# Nanobody mutations at an interface with RuvC

The target is the crossover junction endodeoxyribonuclease RuvC from Methanomicrobiales.

Target sequence: MIVIGIDPGIARVGYGVIEKQERQIRPLCYGCIETSARDRTTSHRLHEIYTRIQALIAEHSPDEIAVEELFFTKNVTSAIRVAEVRGVILLAADRIWSAAF

Starting nanobody, numbered sequentially like the target: EVQLVESGGGLVQPGGSLRLSCAASGFTNSIRKYAWFRQAPGKEREGVSGISVIFGTTYYADSVKGRFTISSDNAKNTVYLQMNSLRPEDTAVYYCARAKPGAKNVLDPSGMIYWGKGTLVTVSS

Here is the predicted structure of the unmutated complex.
Amino acid sequence: MIVIGIDPGIARVGYGVIEKQERQIRPLCYGCIETSARDRTTSHRLHEIYTRIQALIAEHSPDEIAVEELFFTKNVTSAIRVAEVRGVILLAADRIWSAAF
Amino acid sequence: EVQLVESGGGLVQPGGSLRLSCAASGFTNSIRKYAWFRQAPGKEREGVSGISVIFGTTYYADSVKGRFTISSDNAKNTVYLQMNSLRPEDTAVYYCARAKPGAKNVLDPSGMIYWGKGTLVTVSS
């Protein structure tokens, strides 16, 4: 069972790919998507995150994706930015609802 | 442990209604895409309806559009299929399934990772 965990941060999106078998966890890889480029617009940043998450899914063919939730009580001023990134990650992972009817 | 448990199947007369439920447990991730499939005797399993729980988007096979409605209750981790105006050709075992991340076609069984055991629906006078 392949699981991708995603931690949406303000300047970067952290991720880890693990293999779970029963109670054993084996890390396969991890990394981050850096989005703090000085000359980028919000839309360019979000589009890059979207594209990179889609590529990550295609590469690892995960069985599950876990995206860390927000804790608004401690991160008020930054929470809106992180919520935008989290929404894009969810869209990238869930967007592929097409029914060929 | 991850489980999908269907309920609500039974015997109903043509023109009648049933509501199927799919209770999901053991899932902790953020992606929740579910579909209903059915398999009639001697036929291949076919997609009926699908839902993205997060975005609320829904899909229907042409044979059930206007008669079936898929919905969800996020608080209960449950997906529903309301089946109205039932016909004898709707007789099948109905399965709840959960899609892989990145699944492209909600009505393609190869995009599903978890399956329930199924619930029988019989439409007969």
């Amino acid at each position: 069972m392949i699981v991708i965990g995603i931690d949406p941060g303000i300047a970067r999106v952290g991720y880890g790919v693990i293999e779970k078998q029963e109670r054993q966890i084996r890390p396969l890889c991890y990394g981050c998507i850096e989005t703090s480029a000085r000359d980028r617009t919000t839309s360019h940043r979000l589009h890059e995150i979207y594209t990179r998450i889609q590529a990550l899914i295609a590469e690892h063919s995960p069985d599950e994706i876990a995206v860390e939730e927000l804790f608004f009580t401690k991160n008020v001023t930054s929470a809106i930015r992180v919520a935008e990134v989290r929404g894009v990650i969810l869209l990238a992972a869930d967007r592929i609802w097409s029914a060929a009817f | 442990e991850v489980q999908l448990v269907e309920s609500g199947g039974g015997l109903v007369q043509p023109g009648g209604s049933l509501r199927l439920s799919c209770a999901a447990s053991g899932f902790t991730n953020s992606i929740r895409k579910y579909a209903w499939f059915r398999q009639a005797p001697g036929k291949e399993r076919e997609g009926v309806s699908g839902i993205s729980v997060i975005f609320g988007t829904t899909y229907y096979a042409d044979s059930v559009k206007g008669r079936f409605t898929i919905s969800s209750d996020n608080a209960k981790n449950t997906v529903y299929l309301q089946m109205n105006s039932l016909r004898p050709e709707d007789t099948a075992v109905y399965y709840c399934a959960r899609a892989k991340p990145g699944a492209k076609n909600v009505l393609d069984p190869s995009g599903m990772i978890y399956w329930g055991k199924g619930t029988l629906v019989t439409v007969s006078s």

Every structure and every gain, loss or tie in affinity described here is computed rather than measured.

## Ser52Lys and Phe55Arg

Ser52Lys with Phe55Arg, both in CDR2, is predicted to impair binding relative to the starting nanobody, the first incumbent. Ser52 originally hydrogen-bonds to target Asp94, while Phe55 rests against target Leu90, Leu91 and Asp94. The mutant cannot be placed reliably. Although positive charges might seem to suit an aspartate, they replace a compact donor and a ring well matched to leucines.

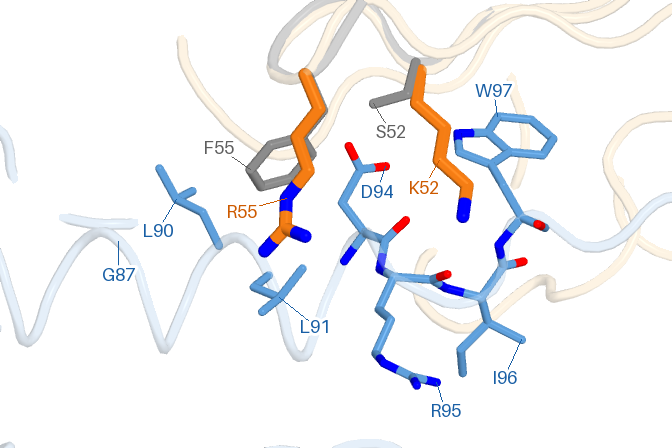
Ser52Lys and Phe55Arg, overlaid on the earlier pose near target Leu90, Leu91 and Asp94, with old side chains gray, new ones orange and target residues blue. Dashes in these pictures mark polar contacts in a single prediction; some don't hold up in repeat predictions, and the text doesn't count them.

## Pro101Arg and Gly102Ser

Predicted affinity decreases with Pro101Arg and Gly102Ser in CDR3. In the incumbent, Pro101 lies along target residues Pro62 to Ile65, and Gly102 forms a backbone hydrogen bond with target Ala93. No dependable complex emerges, perhaps because arginine is too long for the proline's site.

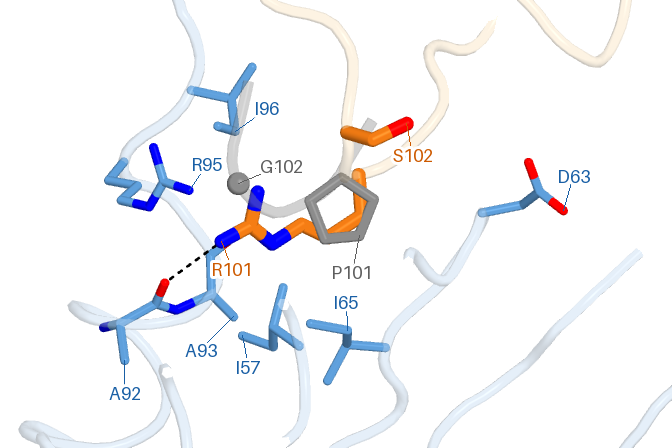
Pro101Arg and Gly102Ser beside target Asp63, Ile65 and Ala93.

## Asn29Arg and Arg98Pro

Combining Asn29Arg in CDR1 with Arg98Pro in CDR3 is expected to hurt. Both original residues engage target Glu64, the asparagine through a hydrogen bond and the arginine through a salt bridge. The mutant's position is uncertain. Proline cannot supply the salt bridge and may also distort the base of CDR3.

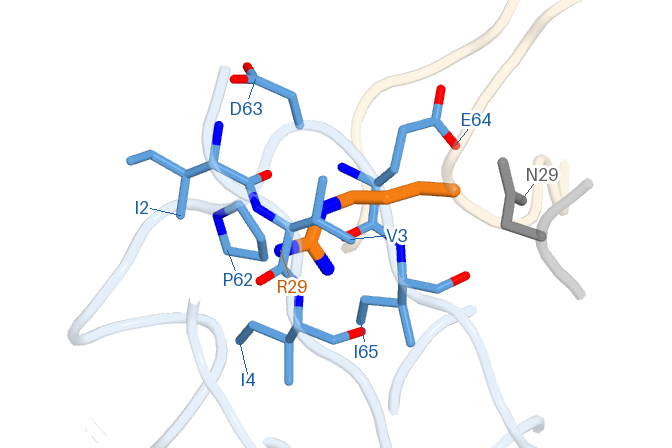
Asn29Arg, overlaid on the earlier pose near target Asp63, Glu64 and Ile65.

## Gly102Ser and Lys104Arg

With Gly102Ser and Lys104Arg, predicted affinity increases, and this design becomes the incumbent. Ser102 gives up glycine's bond to target Ala93 and only grazes Ile57. Lys104 had a backbone bond to target Ser98; Arg104 instead pairs with the backbone of Trp97, lies against Arg95 and Trp97, and hydrogen-bonds to the Ala92 backbone.

Arginine's broad, hydrogen-donating tip plausibly suits this helix end, despite the like charge of target Arg95 and the loss of binder Lys33's salt bridge to Asp94. Neither mutation is isolated, but the tolerance of Ser102 points to Arg101 as the earlier liability.

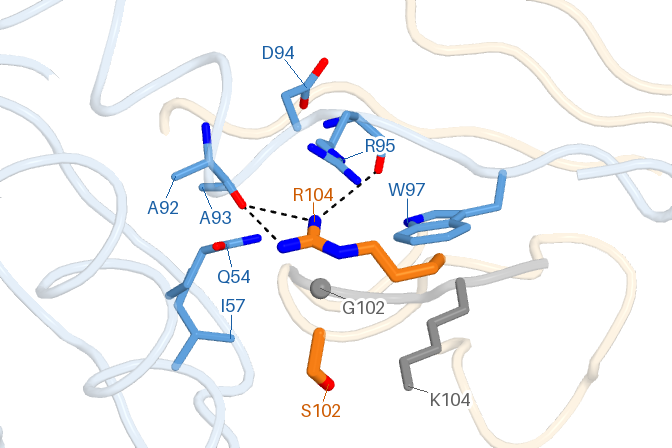
Gly102Ser and Lys104Arg among target Ile57, Ala92, Arg95 and Trp97.

## Phe55Leu and Thr57Leu

Phe55Leu together with Thr57Leu is predicted to impair binding severely. The incumbent's Phe55 covers target Leu90 and Leu91, and its Thr57 touches target Ile96. Both replacements are hydrophobic, yet no convincing arrangement results. Leucine may lack the ring's reach at 55 or be too bulky at 57.

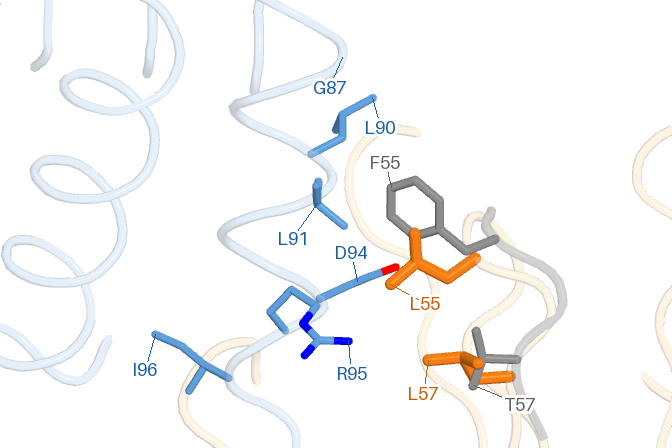
Phe55Leu and Thr57Leu next to target Leu90, Leu91 and Ile96.

## Thr57Ser and Pro101Ala

Thr57Ser and Pro101Ala are expected to help, and both are carried forward. Ser57 keeps threonine's contact with target Ile96. Ala101 still lies against target Glu64 and Ile65 and gains a backbone hydrogen bond with Asp63, plausibly because alanine has the amide hydrogen that proline lacks. Binder Phe55 also gains a backbone bond to target Asp94, while binder Tyr114 loses its bond to Glu64.

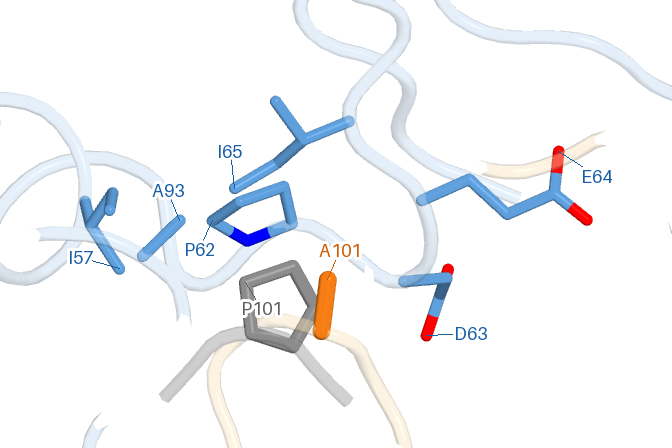
Pro101Ala alongside target Asp63, Glu64 and Ile65.

## Gly50Arg and Ile113Leu

Predicted affinity is essentially unchanged by Gly50Arg and Ile113Leu, so the incumbent stays. Gly50 and Ile113 make only glancing contact with target Ile96 and Asp63, respectively, whereas Arg50 reaches Trp97 and Leu113 meets Asp63 and Glu64. The nanobody shifts, however, and its Lys33 and Ser52 lose bonds to the target backbone, which may cancel the added packing.

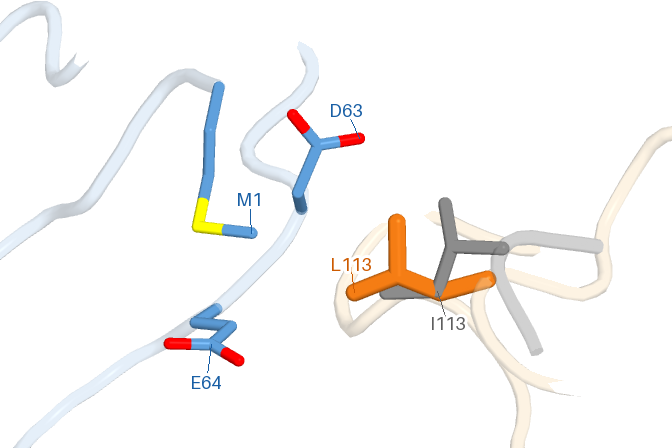
Ile113Leu near target Met1, Asp63 and Glu64.

## Asn29Ser and Ala101Pro

Asn29Ser with Ala101Pro is expected to hurt. Ser29 retains asparagine's packing against target Glu64 and adds a hydrogen bond to the Ile65 backbone. Restoring proline spreads contact across target Pro62 to Ile65 but removes the backbone bond with Asp63. Binder Lys33 and Phe55 also lose bonds to target Arg95 and Asp94, respectively. These losses appear to outweigh the gains.

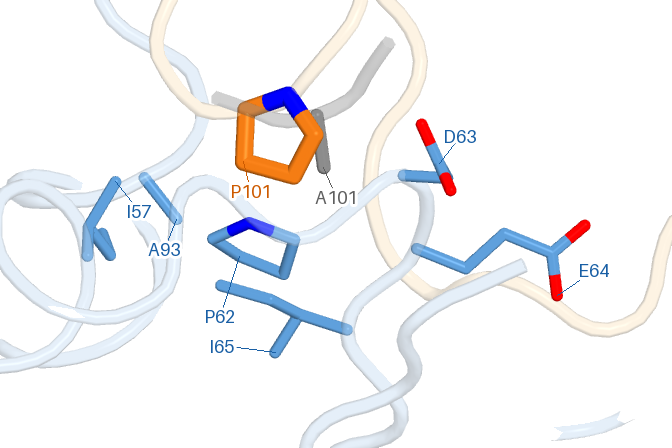
Ala101Pro against target Pro62, Asp63, Glu64 and Ile65.

## Val106Met and Tyr114Phe

The CDR3 pair Val106Met and Tyr114Phe is predicted to improve binding and gives a new incumbent. Met106 contacts target Ile96, as valine did. Tyr114 only brushed target Met1 and Glu64, and Phe114 has no persistent partner. Flexible methionine may fit the isoleucine better, but the contacts do not explain the gain.

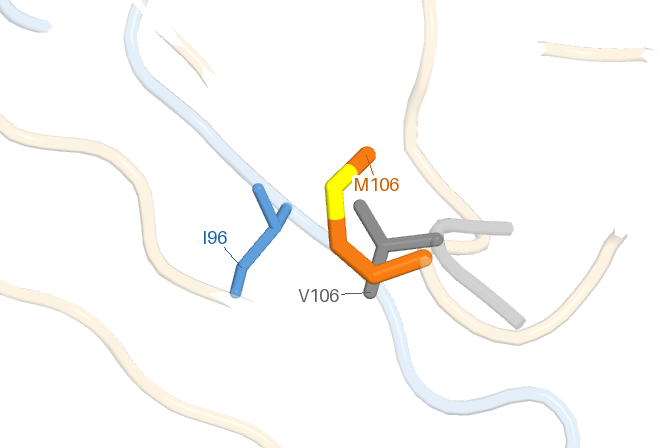
Val106Met beside target Ile96.

## Phe55Tyr and Ser102Arg

Predicted affinity decreases sharply with Phe55Tyr and Ser102Arg. In the incumbent, Ser102 now nestles against target Ser61 and Pro62 and hydrogen-bonds to the Pro62 backbone, while Phe55 still covers the target leucines. The mutant has no well-defined placement. A hydroxyl beside those leucines or the loss of serine's short polar grip could be responsible.

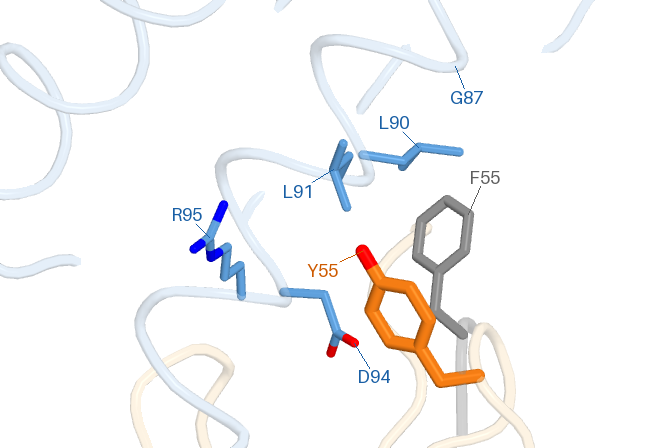
Phe55Tyr facing target Leu90, Leu91 and Asp94.

## Lys100His and Ser102Asn

Lys100His and Ser102Asn are expected to hurt considerably. Lys100 lies against target Asp63, where a shorter, mostly neutral histidine would offer less charge complementarity. Asparagine can donate hydrogen bonds, but perhaps not with serine's geometry toward target Pro62. Without a trustworthy complex, both explanations remain tentative.

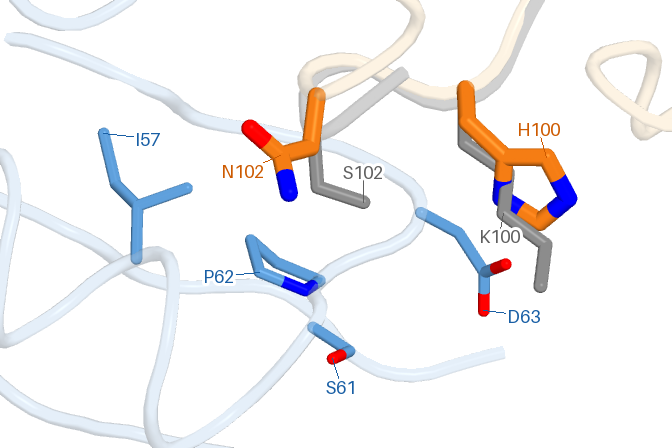
Lys100His and Ser102Asn near target Ser61, Pro62 and Asp63.

## Ile31Val and Ser102Leu

A large decrease in predicted affinity follows Ile31Val and Ser102Leu. Ile31 of CDR1 pairs with the backbone of target Ile65 and fits against Ile65, Ala93 and Asp94. Valine would fill less of that space, and leucine at 102 lacks serine's hydroxyl. The mutant's binding mode is unresolved.

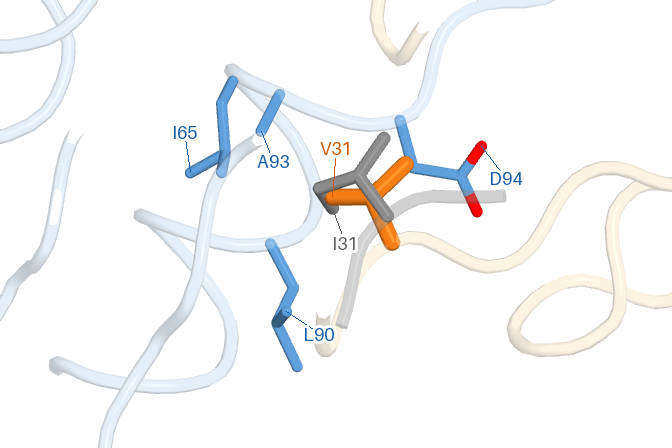
Ile31Val among target Ile65, Leu90, Ala93 and Asp94.

## Ile51Arg and Ser52Asp

Ile51Arg with Ser52Asp is predicted to impair binding greatly, leaving no credible complex. Ile51 scarcely reaches target Ile96, but Ser52 hydrogen-bonds to both the side chain and backbone of target Asp94. Aspartate would put like charges together there, and arginine at 51 may disturb the nanobody's own packing.

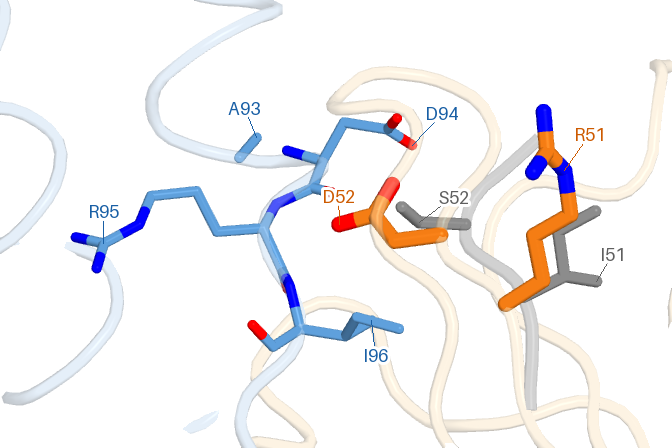
Ile51Arg and Ser52Asp, overlaid on the earlier pose near target Asp94 and Ile96.

## Ser102Phe and Arg104Gln

Ser102Phe and Arg104Gln are expected to hurt. Phe102 keeps the backbone pairing with target Pro62 and extends to Ile57, Ala58 and Trp97, so bulk can be accommodated here. Gln104 still touches target Trp97 but loses arginine's hydrogen bonds to Ala92, Ala93, Arg95 and Trp97. Binder Ser52 also loses its bond to the Asp94 side chain. The extra hydrophobic contact apparently cannot repay these polar losses.

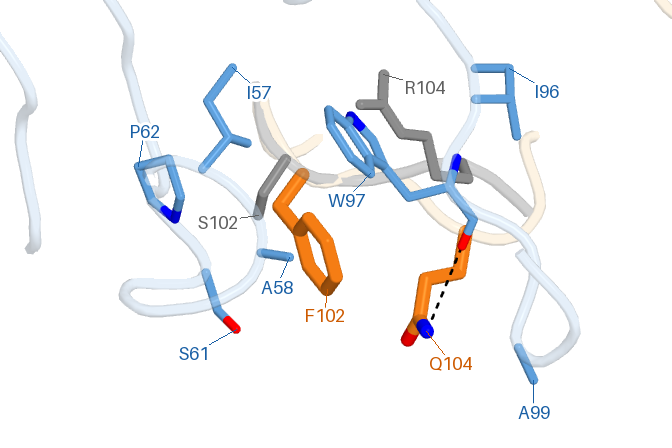
Ser102Phe and Arg104Gln amid target Ile57, Ala58, Pro62 and Trp97.

## Ile31Asp and Phe55Met

With Ile31Asp and Phe55Met, predicted affinity decreases steeply. Both original side chains contact target Asp94 and neighbouring nonpolar residues. Asp31 would bring a negative charge into that setting, while Met55 gives up the flat ring against target Leu90 and Leu91. Where the mutant would sit is unclear.

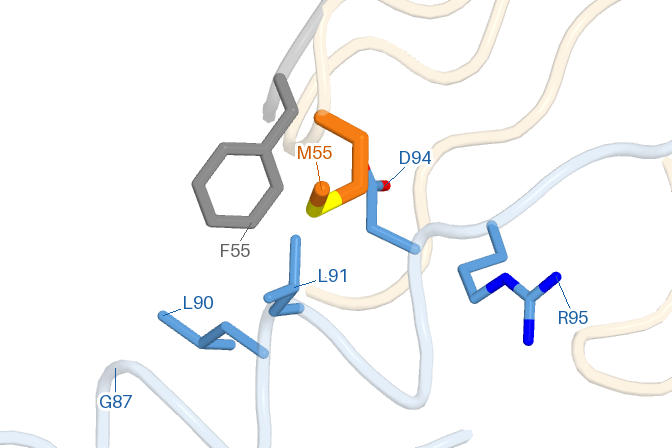
Phe55Met, overlaid on the earlier pose near target Leu90, Leu91 and Asp94.

## Ser52Asn and Tyr59Trp

The CDR2 mutations Ser52Asn and Tyr59Trp are predicted to impair binding substantially. Ser52 fits closely against target Asp94, and Tyr59 leans on target Ser98. Each replacement is larger, so crowding is a possible cause, although the modelled complex is too uncertain to locate it.

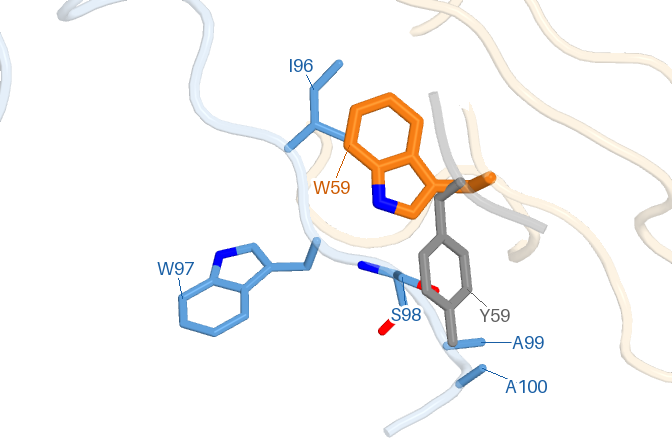
Tyr59Trp beside target Trp97, Ser98 and Ala99.

## Asn29Ser and Ala101Pro with Met106 and Phe114

On the current incumbent, Asn29Ser and Ala101Pro are expected to hurt severely. Ser29 hydrogen-bonds to target Glu64 and the Ile65 backbone, which Asn29 only skims. Pro101 again forfeits the backbone bond with target Asp63. Binder Ile31 also loses its pairing with Ile65, Ile54 its bond to Asp94, and Lys100 its contact with Asp63, suggesting that the disturbance extends to all the CDRs.

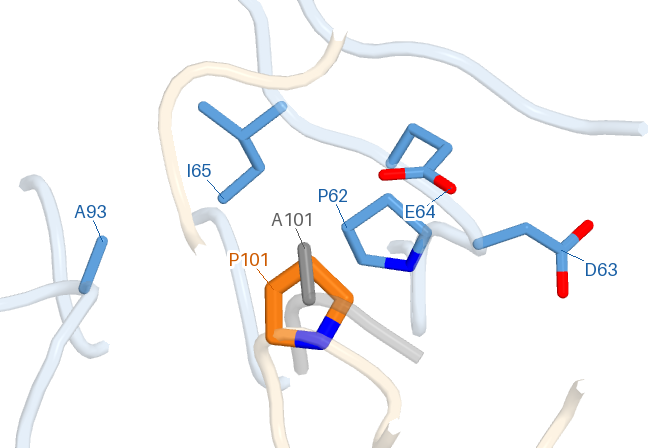
Ala101Pro along target Pro62, Asp63, Glu64 and Ile65.

## The resulting design

The best design carries Thr57Ser, Pro101Ala, Gly102Ser, Lys104Arg, Val106Met and Tyr114Phe. Its predicted affinity is far higher than that of the starting nanobody, and its interface is modelled with confidence.

Final sequence: EVQLVESGGGLVQPGGSLRLSCAASGFTNSIRKYAWFRQAPGKEREGVSGISVIFGSTYYADSVKGRFTISSDNAKNTVYLQMNSLRPEDTAVYYCARAKASARNMLDPSGMIFWGKGTLVTVSS

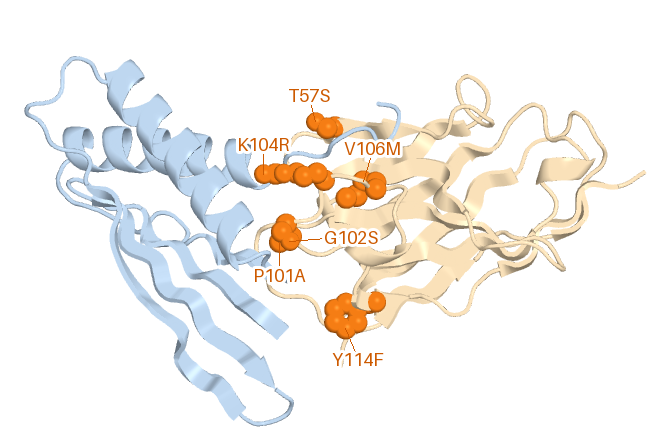
The final complex, with the target pale blue, the binder pale orange and side chains that differ from the start as orange spheres.

## What the predictions favor

Because mutations come in pairs, preferences at individual positions are inferences. Along target Ser61 to Val67, the predictions favor backbone hydrogen bonding from binder Ser30, Ile31, Ala101 and Ser102. Position 101 appears to need a small residue with a free amide hydrogen, and 102 a short hydroxyl-bearing side chain, with Lys100 retained beside target Asp63.

Across target Leu90 to Trp97, they favor hydrophobic Ile31 and Phe55, a compact donor at 52 for Asp94, and arginine at 104 to reach the target backbone. Binder Lys33 adds further bonds to that backbone and joins Ser57 and Met106 around target Ile96.

The changes to avoid are proline or arginine at 101, acidic residues facing target Asp94, larger residues at 52 or 102, and replacement of Phe55. Added packing is not predicted to pay when it costs the hydrogen bonds that hold the loops against the target.